# Substitutions in a nanobody designed against an Aeropyrum Rhs family protein

Target sequence (possibly a single domain): MPGEWLVSDRLQSIKEELKGLEPFSGYVWPLVRAAEKALEEGDVEAAEWLALIAEIRASYARHRAETSRRGRRF

Starting nanobody (VHH): QVQLVESGGGLVQAGGSLRLSCAASGAISSLEGVTWFRQAPGKEREFVAAVDNLFDITTYLPSVKGRFTISRDNAKNTVYLQMSSLKPEDTAVYYCGGVRVDYRADGTYYKYWGQGTQVTVSS

Here is the predicted structure of the unmutated complex.
């Protein structure tokens, strides 16, 4: 219960964060999908692991998206 | 197929240092990230540190942040965990692991674990 619930909430938060981060979110979505599959299979350990990598990539994608918008000019 | 082997564990006095290695037989870059876990007797396995395969972004268990450093060397096909200022509560078997995701499949993933290396920190 606690681990499965926590991972599911964590993934939902990641998915919300990924909105508006295109194209930089492309490196994150496959990990989210794999984590969801792991949860469906009851593999909470794999789901936690994939969510962890997804989270650190999401924070990088956010940074890249912000830097790109600010750095864009002509 | 990736096989992971940990090494570098041992007995060390509190305050000492060790460097763990996680050597891969296949391309370590095929793993989405490499994660170190540890497990002390009678306790659940806990996360220690991770590094992703694309951007070398790292994250740490709060209790080890500032004392442990994870790094990846693709040329040597190895991930390291440099441990400093070791404490008795760091005593555990340390495991490295990684996950490969098949981007052509809908969420298919493969887990890989090493056999573990014992770290014992004496007071």
């Amino acid at each position: 219960m606690p681990g499965e619930w926590l991972v599911s909430d964590r993934l939902q938060s990641i998915k919300e964060e990924l909105k508006g981060l295109e194209p930089f979110s492309g490196y994150v979505w496959p990990l989210v999908r794999a984590a969801e599959k792991a949860l469906e299979e009851g593999d909470v350990e794999a789901a936690e692991w994939l969510a962890l990598i997804a989270e650190i990539r999401a924070s990088y994608a956010r940074h890249r998206a912000e830097t790109s918008r600010r750095g864009r000019r002509f | 197929q990736v096989q992971l082997v940990e090494s570098g564990g041992g007995l060390v006095q509190a305050g000492g240092s060790l460097r763990l290695s996680c050597a891969a037989s296949g391309a370590i870059s095929s793993l989405e990230g490499v994660t170190w876990f540890r497990q002390a007797p009678g306790k659940e396995r806990e996360f220690v540190a991770a590094v992703d395969n694309l951007f070398d972004i790292t994250t740490y268990l709060p209790s080890v942040k500032g004392r442990f450093t994870i790094s990846r060397d693709n040329a040597k096909n190895t991930v390291y965990l440099q441990m400093s200022s070791l404490k008795p509560e760091d005593t555990a078997v340390y495991y490295c692991g990684g996950v490969r995701v098949d981007y052509r499949a809908d969420g298919t993933y493969y887990k890989y674990w090493g056999q573990g290396t014992q770290v014992t920190v004496s007071s």

The site is mostly helical. Target W49, L50, L52, I53 and I56 form a hydrophobic surface, flanked by acidic E41, D43 and E45 and by Y27, R57 and Y60. Numbering is sequential along each chain and follows no antibody scheme.

All structures and binding effects here are computed, not measured. Each candidate carries substitutions in the nanobody and is compared with the reference, the best design up to that point.

## CDR1 and CDR3 against the target helices

Probably, G33->W with V101->M leaves the binder holding the target about as tightly. In CDR1, W33 reaches target I53 and I56, while M101 in CDR3 trades target A34 for P30 and L31. Binder E32 loses its backbone hydrogen bond to target R57, perhaps offsetting the added packing.

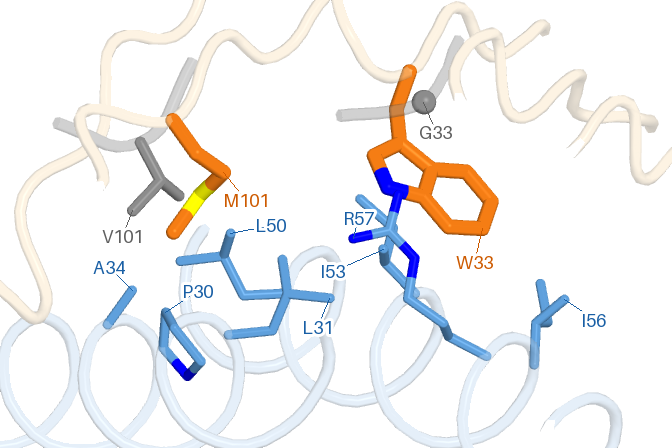
G33->W and V101->M near target P30, L31, I53 and I56, with old side chains gray, new ones orange and target residues blue. Here and below, any dashes link polar atoms that lie close in one sampled model; the discussion ignores those that don't recur across predictions.

G97->V with V99->L makes for an essentially unchanged binder in the prediction. V97 adds contact with target W49, and L99 covers target W49 and L50 as valine does. Neither is adopted.

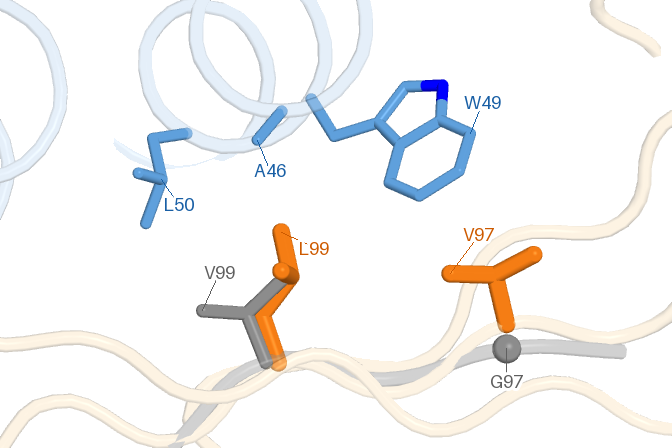
G97->V and V99->L beside target A46, W49 and L50.

When T35->A and D106->E are applied, binding should stay much the same. Alanine still touches target W49, and the longer E106 forms a salt bridge with target R33, but binder T59 leaves target I56.

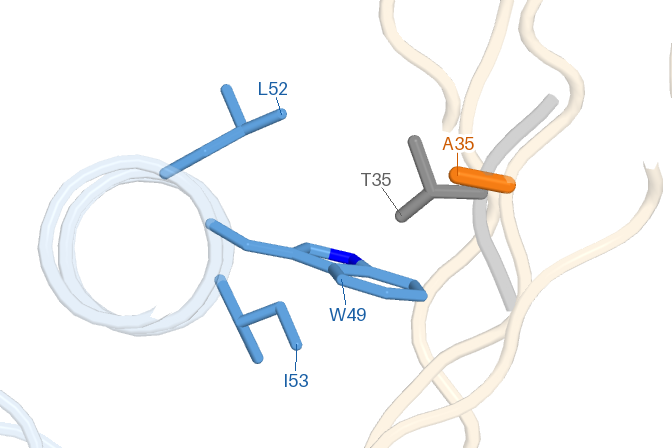
T35->A beside target W49, L52 and I53.

G97->A, K111->S and Y112->I shift predicted binding unfavorably. A97 gains contact with target W49, which position 112 only grazes before and after. S111 gives up lysine's packing on target A46 and its salt bridges to D43 and E45, so the short side chain may leave this patch underfilled.

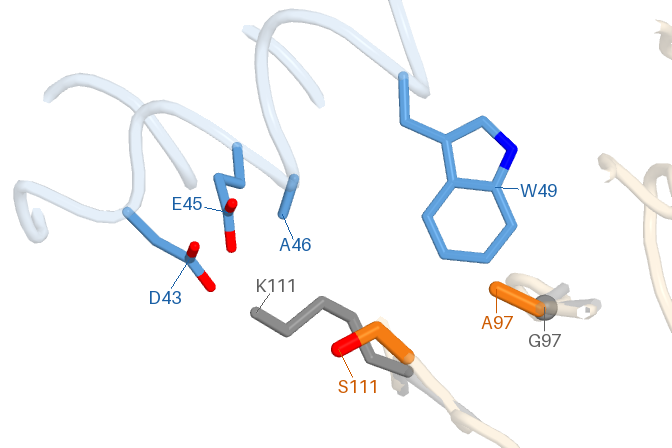
K111->S and G97->A beside target D43, E45, A46 and W49.

Probably, A50->I with V99->I leaves the binder holding the target more tightly. In CDR2, I50 rests on target L52, I53 and I56, which alanine hardly reaches, and I99 adds target A46 to W49 and L50. Fuller hydrophobic coverage is a plausible cause, and both substitutions enter the reference.

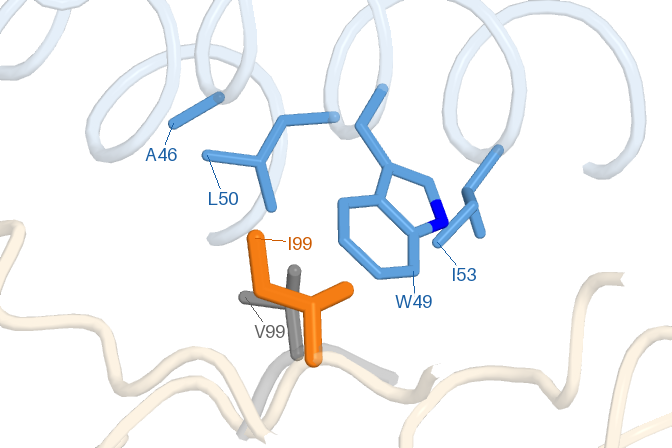
V99->I beside target A46, W49, L50 and I53.

E32->D with G33->A makes for a better predicted binder. D32 sheds packing on target L31 and I53 but keeps the salt bridge and backbone hydrogen bond to target R57. The new methyl of A33 meets target I53, so the compact pair may fit more snugly. Both are carried forward.

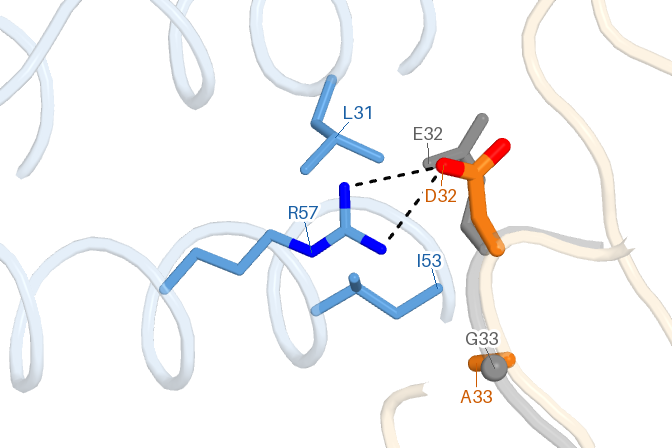
E32->D and G33->A beside target L31, I53 and R57.

## CDR2 and the neighboring loops

When I50->V and L54->D are applied, binding should weaken. V50 withdraws from target L52 and I56, and D54 exchanges packing on target Y27 and R57 for a salt bridge to R57. With binder D32 and D52 already paired to that arginine, more negative charge may add little.

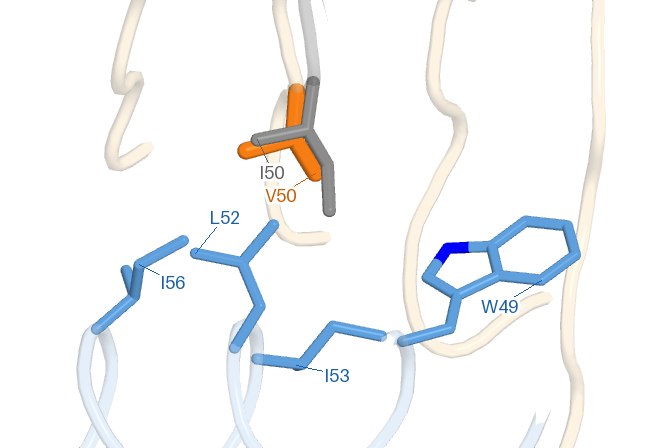
I50->V beside target W49, L52, I53 and I56.

A33->S and I57->G leave predicted binding about where it was. Serine keeps the contact with target I53, while glycine largely abandons target I56 and Y60. That outer packing appears dispensable, but the reference stands.

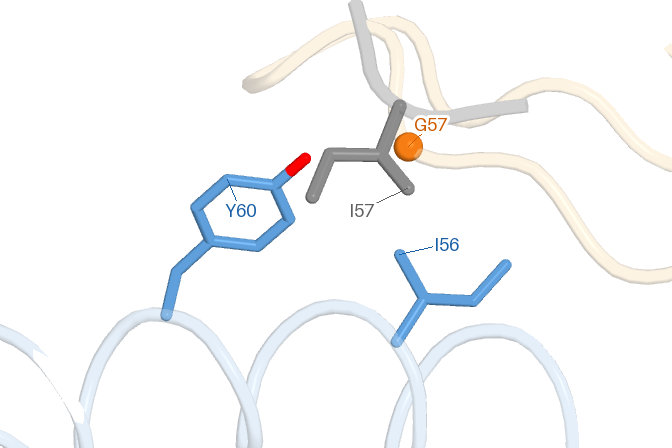
I57->G beside target I56 and Y60.

Probably, T35->V, F55->M and I99->T leave the binder holding the target far less tightly. V35 loses threonine's hydrogen bond and packing with target W49, T99 lets go of target L50, and M55 keeps target Y27 and Y60 but not R57. Disruption around the tryptophan is a likely cause, though no substitution is isolated.

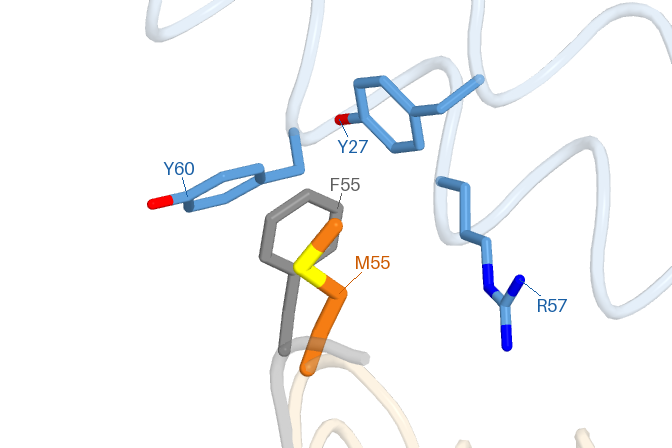
F55->M beside target Y27, R57 and Y60.

I57->E, I99->L and V101->A make for a worse predicted binder. E57 retains target I56 and Y60, L99 adds target I53, and A101 swaps target P30 and A34 for L31. Binder D106 also loses its salt bridge to target R33. These contacts do not single out a cause.

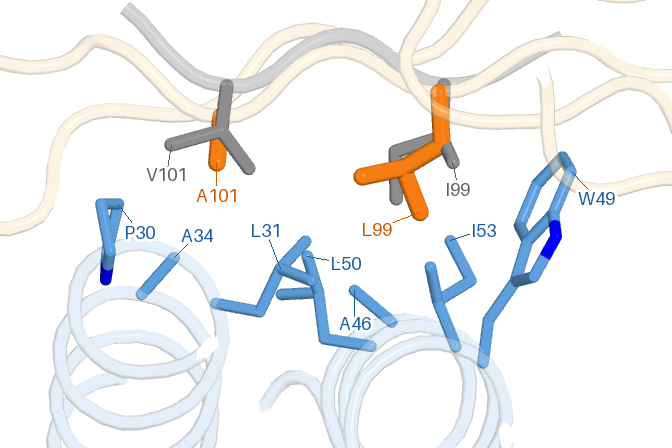
I99->L and V101->A among target P30, L31, A34, W49, L50 and I53.

## Polar contacts and packing around target W49

When T35->V, Y109->F and K111->F are applied, binding should weaken sharply. All of these positions keep hydrophobic contacts but lose polar ones: position 35 its hydrogen bond to target W49, and positions 109 and 111 their hydrogen bond and salt bridge to target D43. Packing alone seems unable to compensate.

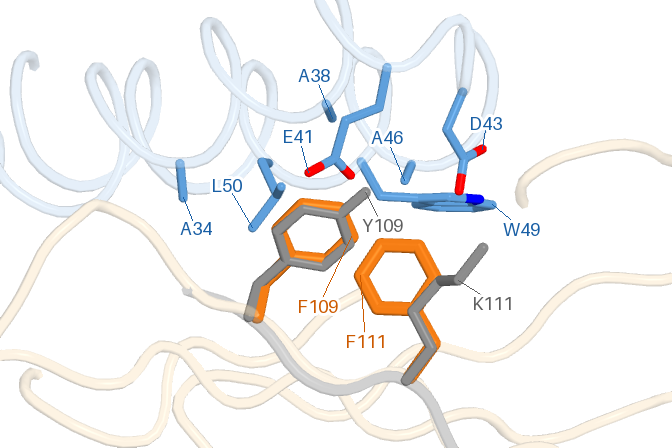
Y109->F and K111->F near target A38, E41, D43, A46, W49 and L50.

F55->G and I57->G leave predicted binding roughly where it was. CDR2 gives up side-chain packing on target Y27, I56, R57 and Y60, but the G57 backbone and binder D52 now form hydrogen bonds to target Y60. These may balance the loss, and the reference stays.

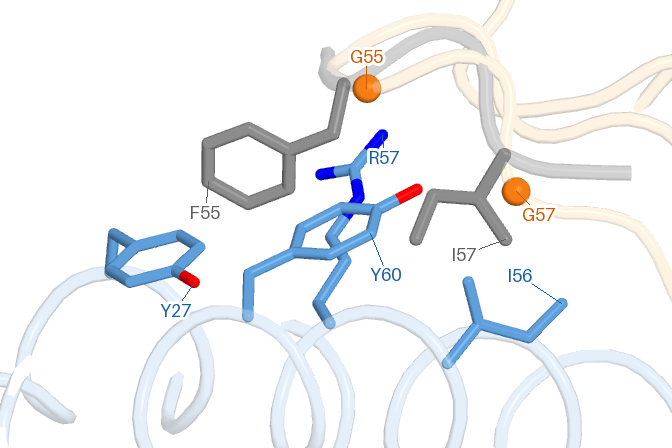
F55->G and I57->G beside target Y27, I56, R57 and Y60.

Probably, T35->R, L54->I and I99->S leave the binder holding the target much less tightly. I54 preserves leucine's contacts, but R35 lacks the hydrogen bond to target W49 and S99 no longer reaches target L50. Framework F37 also leaves target W49, suggesting that a bulky charge and a small polar residue suit this surface poorly.

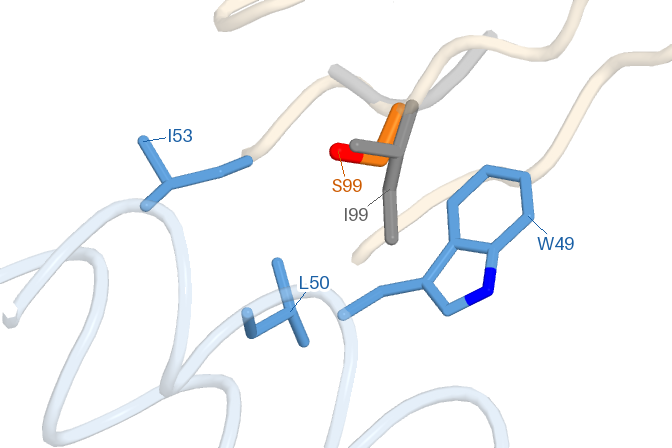
I99->S beside target W49, L50 and I53.

I50->M with I99->G makes for a far worse predicted binder. M50 keeps target L52 and I56 and adds I53, whereas G99 loses target L50 and scarcely meets W49. Binder K111 and W113 also leave that tryptophan, so the side chain at 99 may support the surrounding packing.

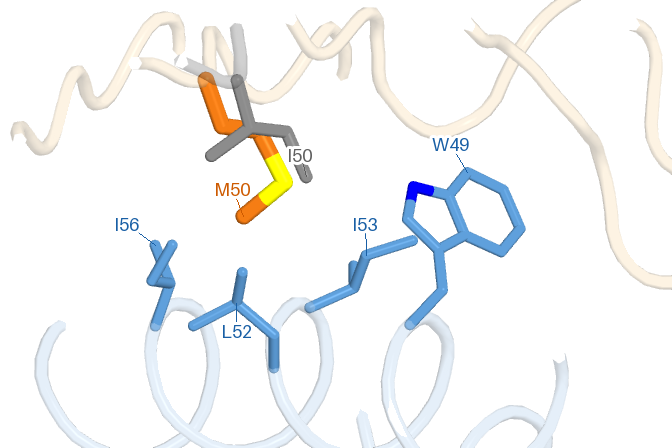
I50->M beside target W49, L52, I53 and I56.

## The flanks of the hydrophobic surface

When L54->S, F55->L and G97->Y are applied, binding should weaken. S54 gives up packing on target Y27 and R57, and L55 trades target Y27 for I56. Y97 lies against target W49 while binder T35 loses its hold there, possibly crowded out by the new ring.

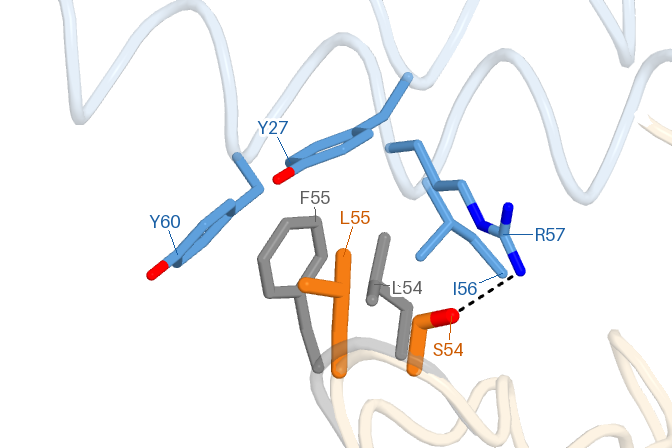
L54->S and F55->L beside target Y27, I56, R57 and Y60.

I50->A, F55->S and K111->L shift predicted binding favorably. A50 releases target L52 and I56, S55 keeps only target Y60, and L111 retains target A46 and W49 without the salt bridge to D43. Binder T59 regains target I56 and Y103 reaches target Y27. Leucine may suit its nonpolar neighbors, but the contacts do not clearly explain the gain. All three enter the reference.

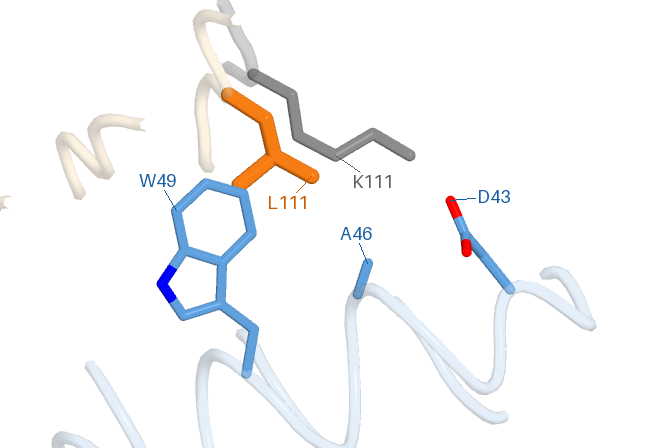
K111->L beside target D43, A46 and W49.

Probably, A50->F, V101->D and Y109->H leave the binder holding the target far less tightly. F50 reaches target I53 and I56 as binder D52 and T59 lose I56. D101 sets a charge against nonpolar target P30 and L31, and H109 loses target K37, A38 and the hydrogen bond to E41. Any of these could contribute.

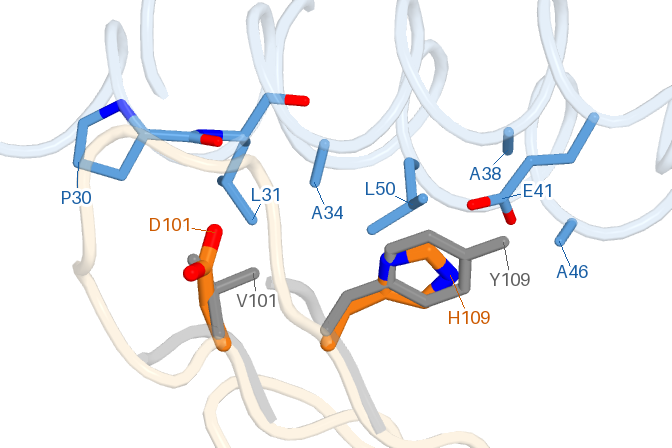
V101->D and Y109->H near target P30, L31, A34, A38, E41 and L50.

## What the predictions favor

The best design carries E32->D, G33->A, F55->S, V99->I and K111->L, with position 50 back at alanine. It has a confidently modelled interface and is predicted to bind far better than the start.

Final sequence: QVQLVESGGGLVQAGGSLRLSCAASGAISSLDAVTWFRQAPGKEREFVAAVDNLSDITTYLPSVKGRFTISRDNAKNTVYLQMSSLKPEDTAVYYCGGIRVDYRADGTYYLYWGQGTQVTVSS

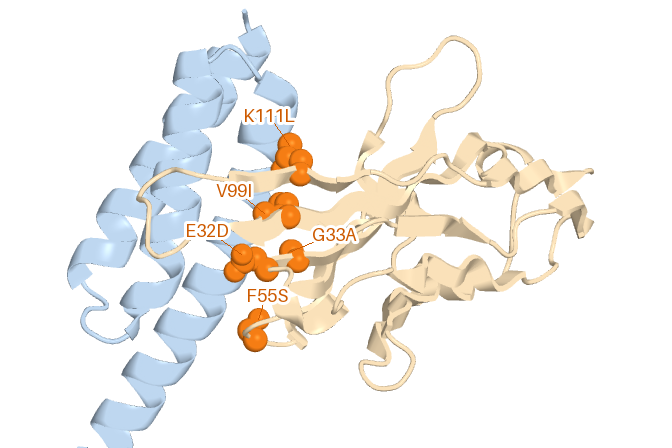
The final complex, with the target pale blue, the binder pale orange and side chains that differ from the start as orange spheres.

The predictions favor enclosing target W49 with binder F37, I99, L111 and W113, while T35 supplies a hydrogen bond. Position 99 appears to need a branched hydrophobic side chain that also reaches target L50, since every candidate with threonine, serine or glycine there fares far worse. So do those with valine or arginine at 35, although alanine is tolerated in the starting background. These substitutions all come in combinations, so their individual roles remain inferences.

On one flank, the models favor acidic binder D32 and D52 against target R57, with hydrophobic L54 alongside and a small residue at 33 against target I53. On the other, they favor nonpolar V101 by target P30 and L31, and a tyrosine at 109 that both packs and hydrogen bonds. Binder positions 50, 55 and 57 can be small. The changes to avoid are shrinking 99 or making it polar, disturbing the T35 hydrogen bond, removing the hydroxyl at 109, and putting charge at 54 or 101.